Client: This site on a bacterial glutaredoxin puts a glutamate-rich helix beside loops bearing arginines, glycines and threonines. A binder has to accommodate both charges and satisfy polar groups, with little hydrophobic surface to hold on to.

The target is: MPQIEIYTQPGCPYCIRAVGLLESKKVDFKEINAPRGTKEREESIERSGGRTTVPQVFVDGQLIGGCDDLMALERQGQLDAKLGLG

My starting nanobody is: ELQLVESGGGLVQAGGSLTVSCAASGRALSEYLMAWSRQAPGKERELVAGIFISGRTFYADTVKGRFTISRDNAKNTLYLQMNSLKPEDTAMYYCAAKDQYSDDPRDVFEYWGQGTQVTVSG

Modelled complex:
């Protein structure tokens, strides 16, 4: 099972949408609360190579993107493969 | 408005060392997430190193252990010390800055220098 992590913050519409998409795929994932000014936000920035926004989604330690990136992958039929789903 | 000017690029032999610099003006670079990015011909721009407002640094895996980012707040200057250079490090090196706390959905570095060329031969 792939290890999926998503950095989020409370009240973030993009985060709600990205989490909803992951839930629709029936995958297990870890949600990391990363409000501005926290160590967790700095982790997200470092791991994403400089992205300061949330959400940011990682699969087995590799960045697959934010909300728009996930939606694009889903439209292209590529998200299941990125999530380790056949 | 923050302005960034890189310098110190040049031709260097593989295995050699080089330091590139980025002079900032208009605003203090200590107010920003600062980074070095590079772009080789025909390749996408890649972030190679960054330094948070707090001073904590981070690096791309491809340069980790060989490159060191630092800043001198008194001189308002950002540095990239590059050791053990490889031909693959040949690129235009850019200094970049971003509001570390930005929620701008474009999620891009807002300020860029014009770049300094580093060419590694051998």
């Amino acid at each position: 099972m792939p290890q999926i992590e998503i950095y989020t913050q409370p009240g973030c519409p993009y985060c709600i949408r990205a989490v909803g998409l992951l839930e629709s795929k029936k995958v297990d994932f870890k949600e990391i609360n990363a409000p501005r000014g926290t160590k967790e936000r700095e982790e997200s920035i470092e791991r994403s190579g400089g992205r300061t926004t949330v959400p940011q989604v990682f699969v087995d330690g590799q960045l697959i993107g934010g909300c728009d990136d996930l939606m694009a992958l889903e439209r292209q039929g590529q998200l299941d493969a990125k999530l380790g789903l056949g | 408005e923050l302005q960034l000017v890189e310098s110190g690029g040049g031709l260097v032999q593989a295995g050699g060392s080089l330091t590139v610099s980025c002079a900032a003006s208009g605003r203090a670079l200590s107010e920003y997430l600062m980074a070095w990015s590079r772009q080789a011909p025909g390749k996408e721009r890649e972030l190679v190193a960054g330094i948070f407002i707090s001073g904590r640094t981070f690096y791309a895996d491809t340069v980790k252990g060989r490159f060191t980012i630092s800043r001198d707040n008194a001189k308002n200057t950002l540095y990239l010390q590059m050791n053990s250079l490889k031909p693959e490090d040949t690129a235009m090196y850019y200094c970049a800055a971003k509001d570390q706390y930005s929620d701008d959905p474009r999620d891009v570095f807002e300020y860029w220098g014009q770049g300094t060329q580093v060419t590694v031969s051998g």

Consultant: The structures and binding changes I describe are computed predictions, not measurements. Numbering runs sequentially along each chain rather than by an antibody scheme. Each mutant is made from, and compared with, the best design so far, which I call the template.

Client: Assume D107G is introduced in CDR3. Is binding predicted to drop?

Consultant: Yes, it's predicted to drop. The binder's D107 rests against target R51 and T53, hydrogen bonding to the backbone of T52 and T53 and to the T53 side chain. Glycine yields no reliable model of the complex, but it presumably lacks the means to make those bonds.

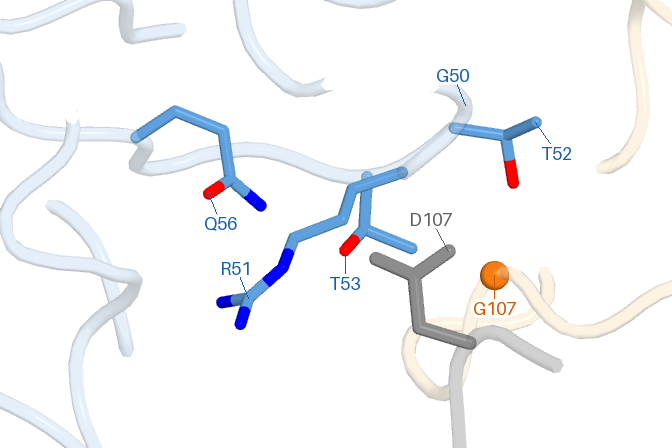
D107G near target G50, R51, T52, T53 and Q56, with the old side chain gray, the new residue orange and the target's residues blue. Only one of the repeated predictions is pictured each time, with dashes for its possible hydrogen bonds; the text follows the consensus of the predictions, so the two can differ.

Client: Is binding preserved, improved or reduced following D107N?

Consultant: Improved, in the prediction. Asparagine keeps aspartate's contacts, suggesting that this spot needs shape and hydrogen bonding more than charge. Binder Y101 also gains contact with target R41 and a bond to the G37 backbone. This mutant becomes the template.

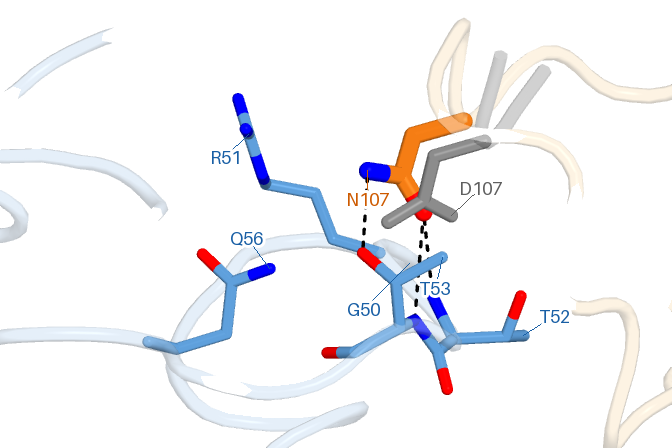
D107N beside target G50, R51, T52, T53 and Q56.

Client: If F109W were built, would it beat the template?

Consultant: Most likely, yes, by the model. F109 in CDR3 has no lasting target contact, whereas tryptophan grazes target G50. Binder K98 gains a hydrogen bond to that glycine's backbone, though Y101 loses its new contacts. The larger ring may help settle CDR3 against the target loop. W109 is carried forward.

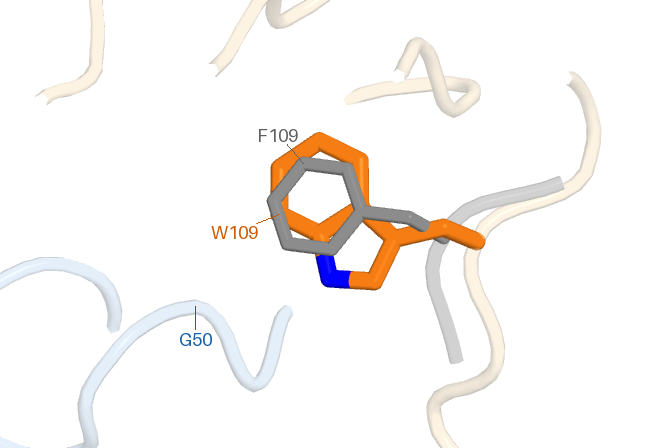
F109W beside target G50.

Client: Does D103Y make the binder stickier?

Consultant: No, it's predicted to be less sticky. This CDR3 aspartate forms a salt bridge with target R36. Tyrosine instead lies against the arginine and hydrogen bonds to it, but its bulk may suit the spot poorly.

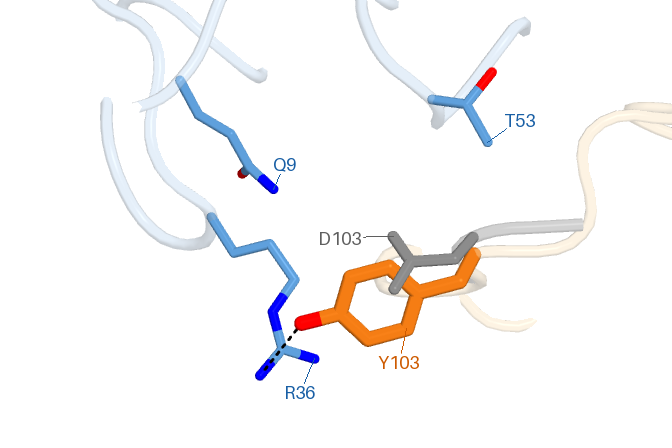
D103Y with target Q9, R36 and T53.

Client: Does D103T render the binder less effective?

Consultant: No, more effective, as modelled, and it joins the template. Threonine gives up the salt bridge and only brushes target R36 and T53, while binder Y101 regains target G37 and R41. Since both replacements remove the charge, I infer that threonine's compactness is what lets the loop sit better.

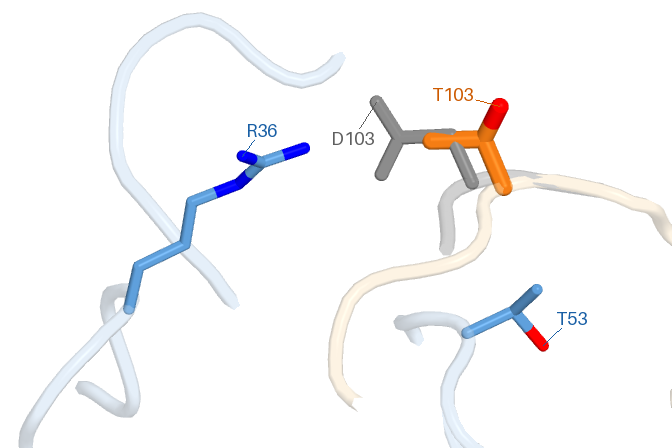
D103T with target R36 and T53.

Client: Assume D104Y is introduced. Is binding predicted to drop?

Consultant: Yes, and steeply. D104 in CDR3 only skims target T53. Tyrosine reaches target Y14, T53, C67 and D68, hydrogen bonding to the last, but binder S102 loses its backbone bond to target T52. The added contacts may come at the price of pulling CDR3 out of position.

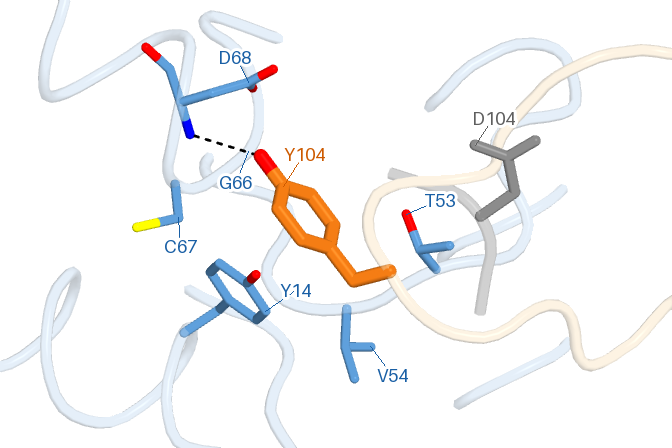
D104Y with target Y14, T53, V54, G66, C67 and D68, the old binder superimposed on the new arrangement.

Client: Is binding preserved, improved or reduced following Y101G?

Consultant: Reduced, by prediction. This CDR3 tyrosine lies against target R36 and R41, bonds to the G37 backbone, and uses its own backbone to bond to R36. Glycine retains only a faint contact with R36, so the ring's broad surface probably matters.

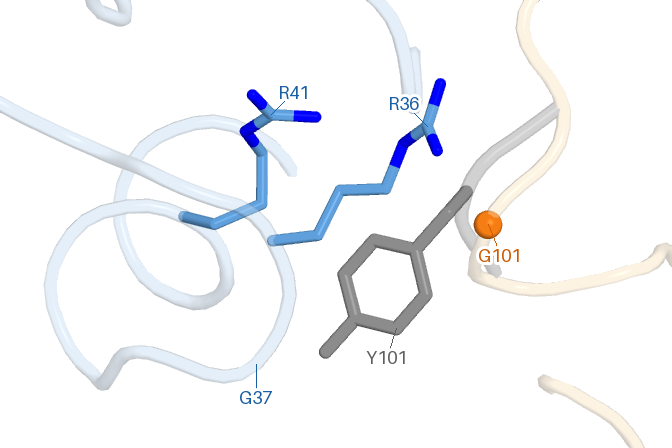
Y101G with target R36, G37 and R41.

Client: Would a V108R mutant beat the template?

Consultant: Most likely, yes; predicted binding rises, and R108 is kept. Neither valine nor arginine makes a persistent target contact from this CDR3 position, so the contacts don't explain the gain.

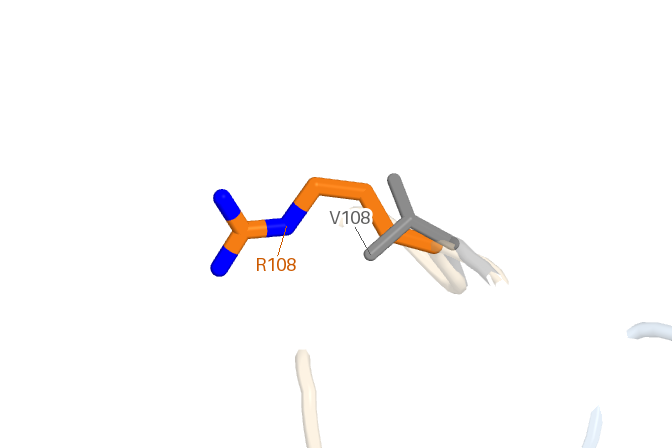
V108R, with no target residue close enough to draw.

Client: Does Q100N make the binder stickier?

Consultant: No, far less sticky in the model. Q100 in CDR3 lightly touches target E42, I45 and T52. The shorter asparagine no longer reaches E42, and neighbouring binder Y101 loses its backbone bond to target R36. Glutamine may help position that neighbour.

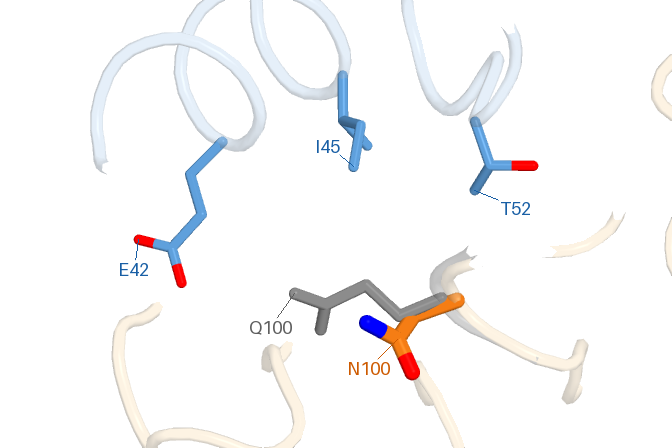
Q100N with target E42, I45 and T52.

Client: Does R56Y, in CDR2, make it less effective?

Consultant: Yes, it's expected to bind less well. Arginine forms salt bridges with E42 and E46 on the target helix, while tyrosine hardly engages either. A neutral ring is probably a poor exchange for a positive charge facing two carboxylates.

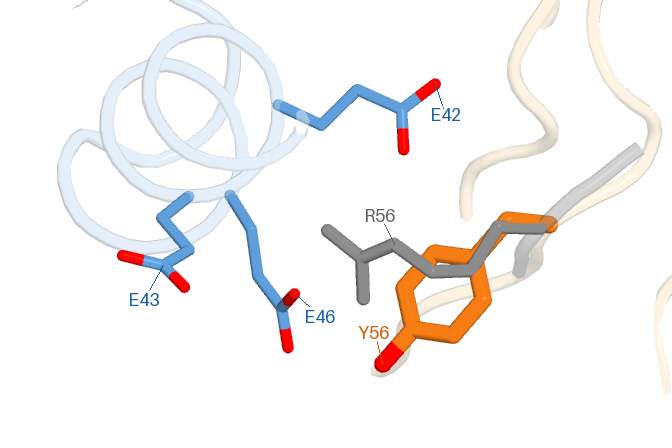
R56Y with target E42, E43 and E46.

Client: Assume S54D is introduced. Is binding predicted to drop?

Consultant: Yes, it's predicted to drop. In the template, this CDR2 serine hydrogen bonds to target E42. Aspartate replaces the hydroxyl with a negative charge close to that glutamate, likely turning attraction into repulsion.

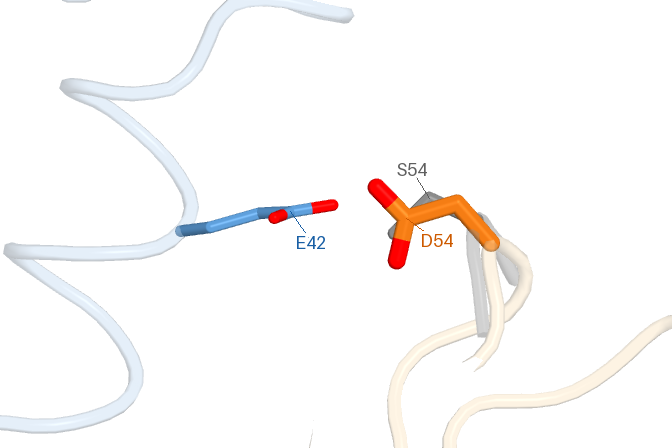
S54D beside target E42.

Client: Is binding preserved, improved or reduced following Y101Q?

Consultant: Reduced, as computed. Glutamine still leans on target R36 but loses the backbone bond to it and the contacts with G37 and R41. Binder S54 also lets go of target E42. Together with glycine, this suggests that the position favors tyrosine's size and shape.

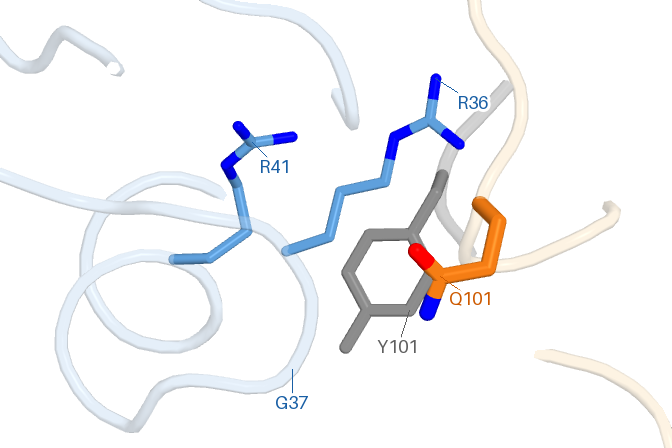
Y101Q with target R36, G37 and R41.

Client: If K98Y were built, would it beat the template?

Consultant: Probably not; it's predicted to fall far short. K98 in CDR3 lies along target T52 and donates a hydrogen bond to the G50 backbone. The mutant can't be placed with confidence, so I can only suggest that a rigid ring fits badly where a slender lysine reaches in.

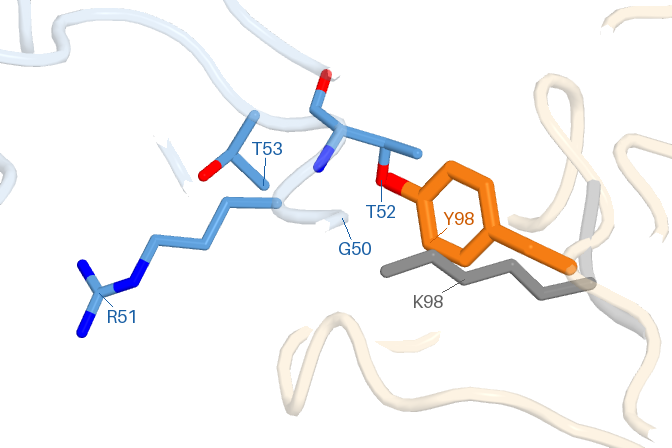
K98Y overlaid on the template's bound position, with target G50, R51, T52 and T53.

Client: Does Q100R make the binder stickier?

Consultant: No, it's predicted to be much less sticky. Arginine keeps light contact with target I45 and T52 but not E42, and binder Y101 comes off target R41. Both a shorter and a longer replacement disturb Y101, which supports a positioning role for glutamine.

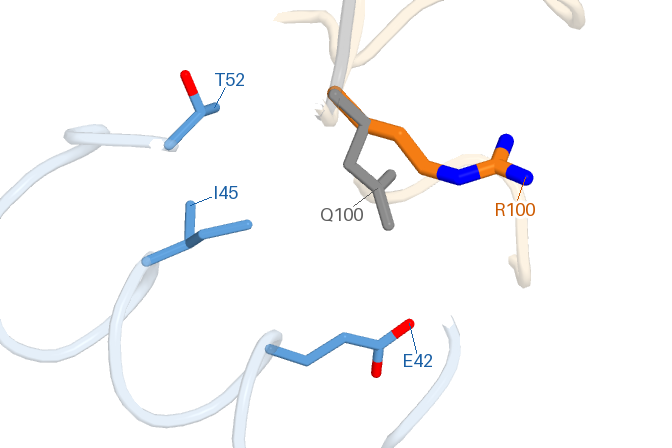
Q100R with target E42, I45 and T52.

Client: Does N107K render it less effective?

Consultant: Yes, far less effective in the prediction. Lysine loses asparagine's hold on target R51, T52 and T53, and binder Y101 loses much of its own hold. Binder L47 and P105 now meet target G49 and T53 respectively, but binder R108 sits near the like charge of target R51. Lysine seems too long, and perhaps too positive, for this spot.

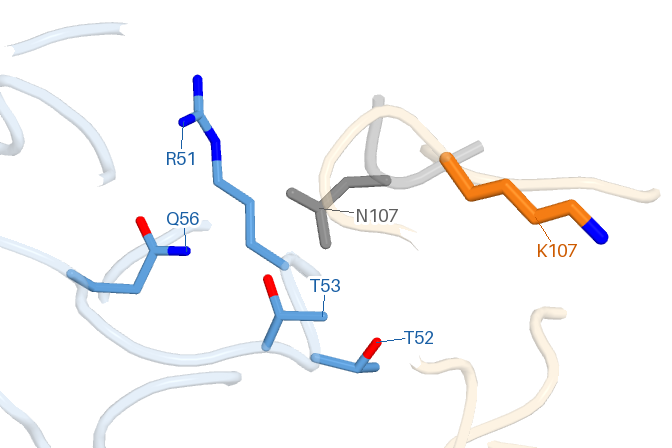
N107K with target R51, T52, T53 and Q56.

Client: Assume K98N is introduced. Is binding predicted to drop?

Consultant: Yes, sharply. Asparagine still meets target T52 but loses the G50 bond, and the nanobody shifts. Binder L33 gains contact with target I45, and binder Q100 bonds to target E42 as binder S54 releases it. Binder Y101 stops packing against target R36 and trades its G37 bond for simple contact. Lysine's flexible reach may keep the interface aligned.

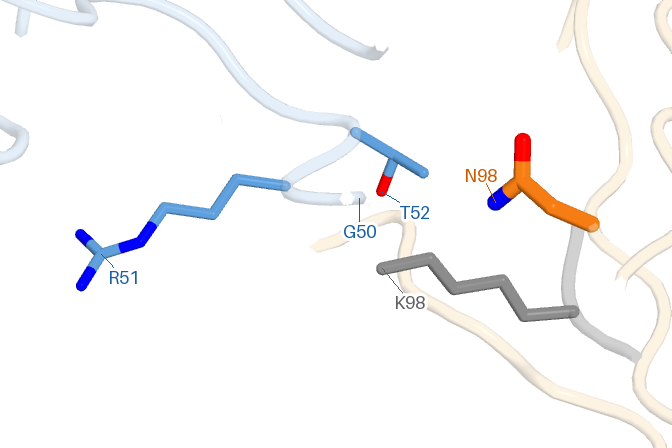
K98N with target G50, R51 and T52.

Client: Is binding preserved, improved or reduced following D99E?

Consultant: Preserved, according to the model, so the template keeps D99. Either acid at this CDR3 position only grazes target T52. Binder Y101 loses its backbone bond to target R36, which suggests that this loss alone doesn't account for the Q100N result.

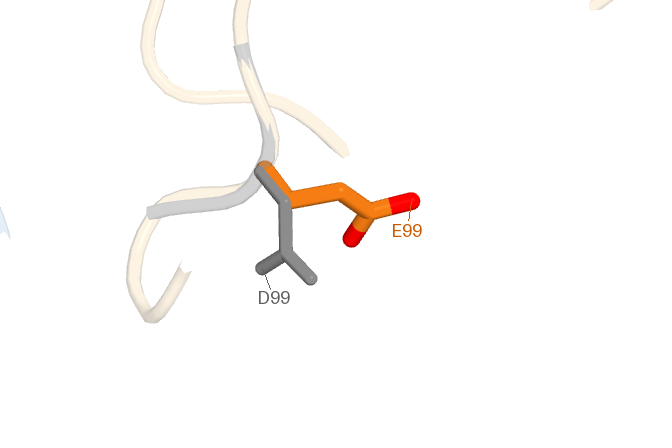
D99E, with no target residue near enough to show.

Client: Would an F52R mutant beat the template?

Consultant: Probably not; its predicted binding is far weaker. F52 in CDR2 covers target E42 and I45. No dependable complex emerges with arginine, so the reason is uncertain, but a charge suited to nearby glutamates seems unable to replace a ring against isoleucine.

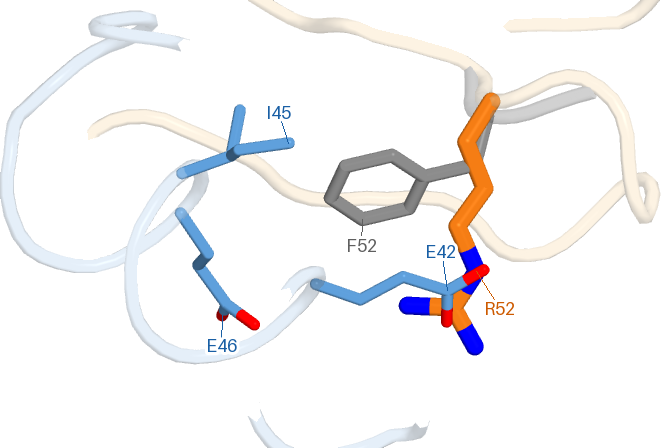
F52R overlaid on the template's bound position, with target E42, I45 and E46.

Client: Which design comes out best overall?

Consultant: The one carrying D103T/D107N/V108R/F109W, all four substitutions in CDR3. It is predicted to bind far better than the start, and its interface is modelled with confidence.

Its sequence is: ELQLVESGGGLVQAGGSLTVSCAASGRALSEYLMAWSRQAPGKERELVAGIFISGRTFYADTVKGRFTISRDNAKNTLYLQMNSLKPEDTAMYYCAAKDQYSTDPRNRWEYWGQGTQVTVSG

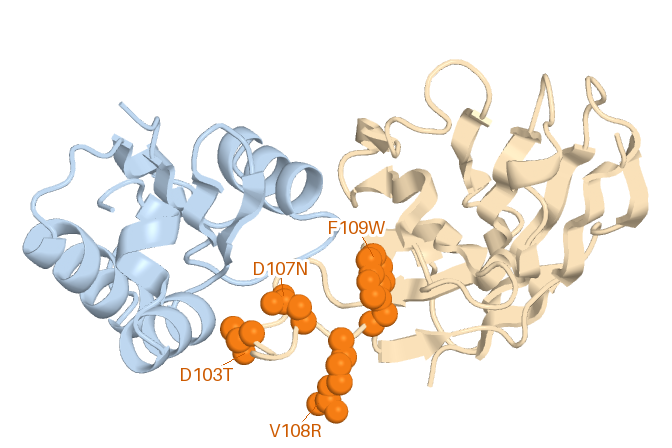
The whole final complex, with the target pale blue, the binder pale orange and the side chains that differ from the start as orange spheres.

Client: So what does this target want from a binder?

Consultant: Against the target's acidic helix, the predictions favor a CDR2 with aromatic rings at F52 and F58, a hydrogen bond donor at S54 and a positive charge at R56, though F58 is supported by its contact alone.

Along the target loop from G50 to T53, they favor well-placed hydrogen bonds from the binder's long K98, its S102 backbone and its compact, neutral N107. Against target R36, G37 and R41 they favor tyrosine at binder position 101, with glutamine at 100 and a small threonine at 103. At the margins, binder R108 and W109 help despite little or no direct contact.

They weigh against an acid facing target E42, tyrosine at binder positions 103 or 104, removing the rings at 52 or 101, and changing side-chain length at 98, 100 or 107. Extra contacts, even a salt bridge, appear to matter less here than a CDR3 seated well on both target loops.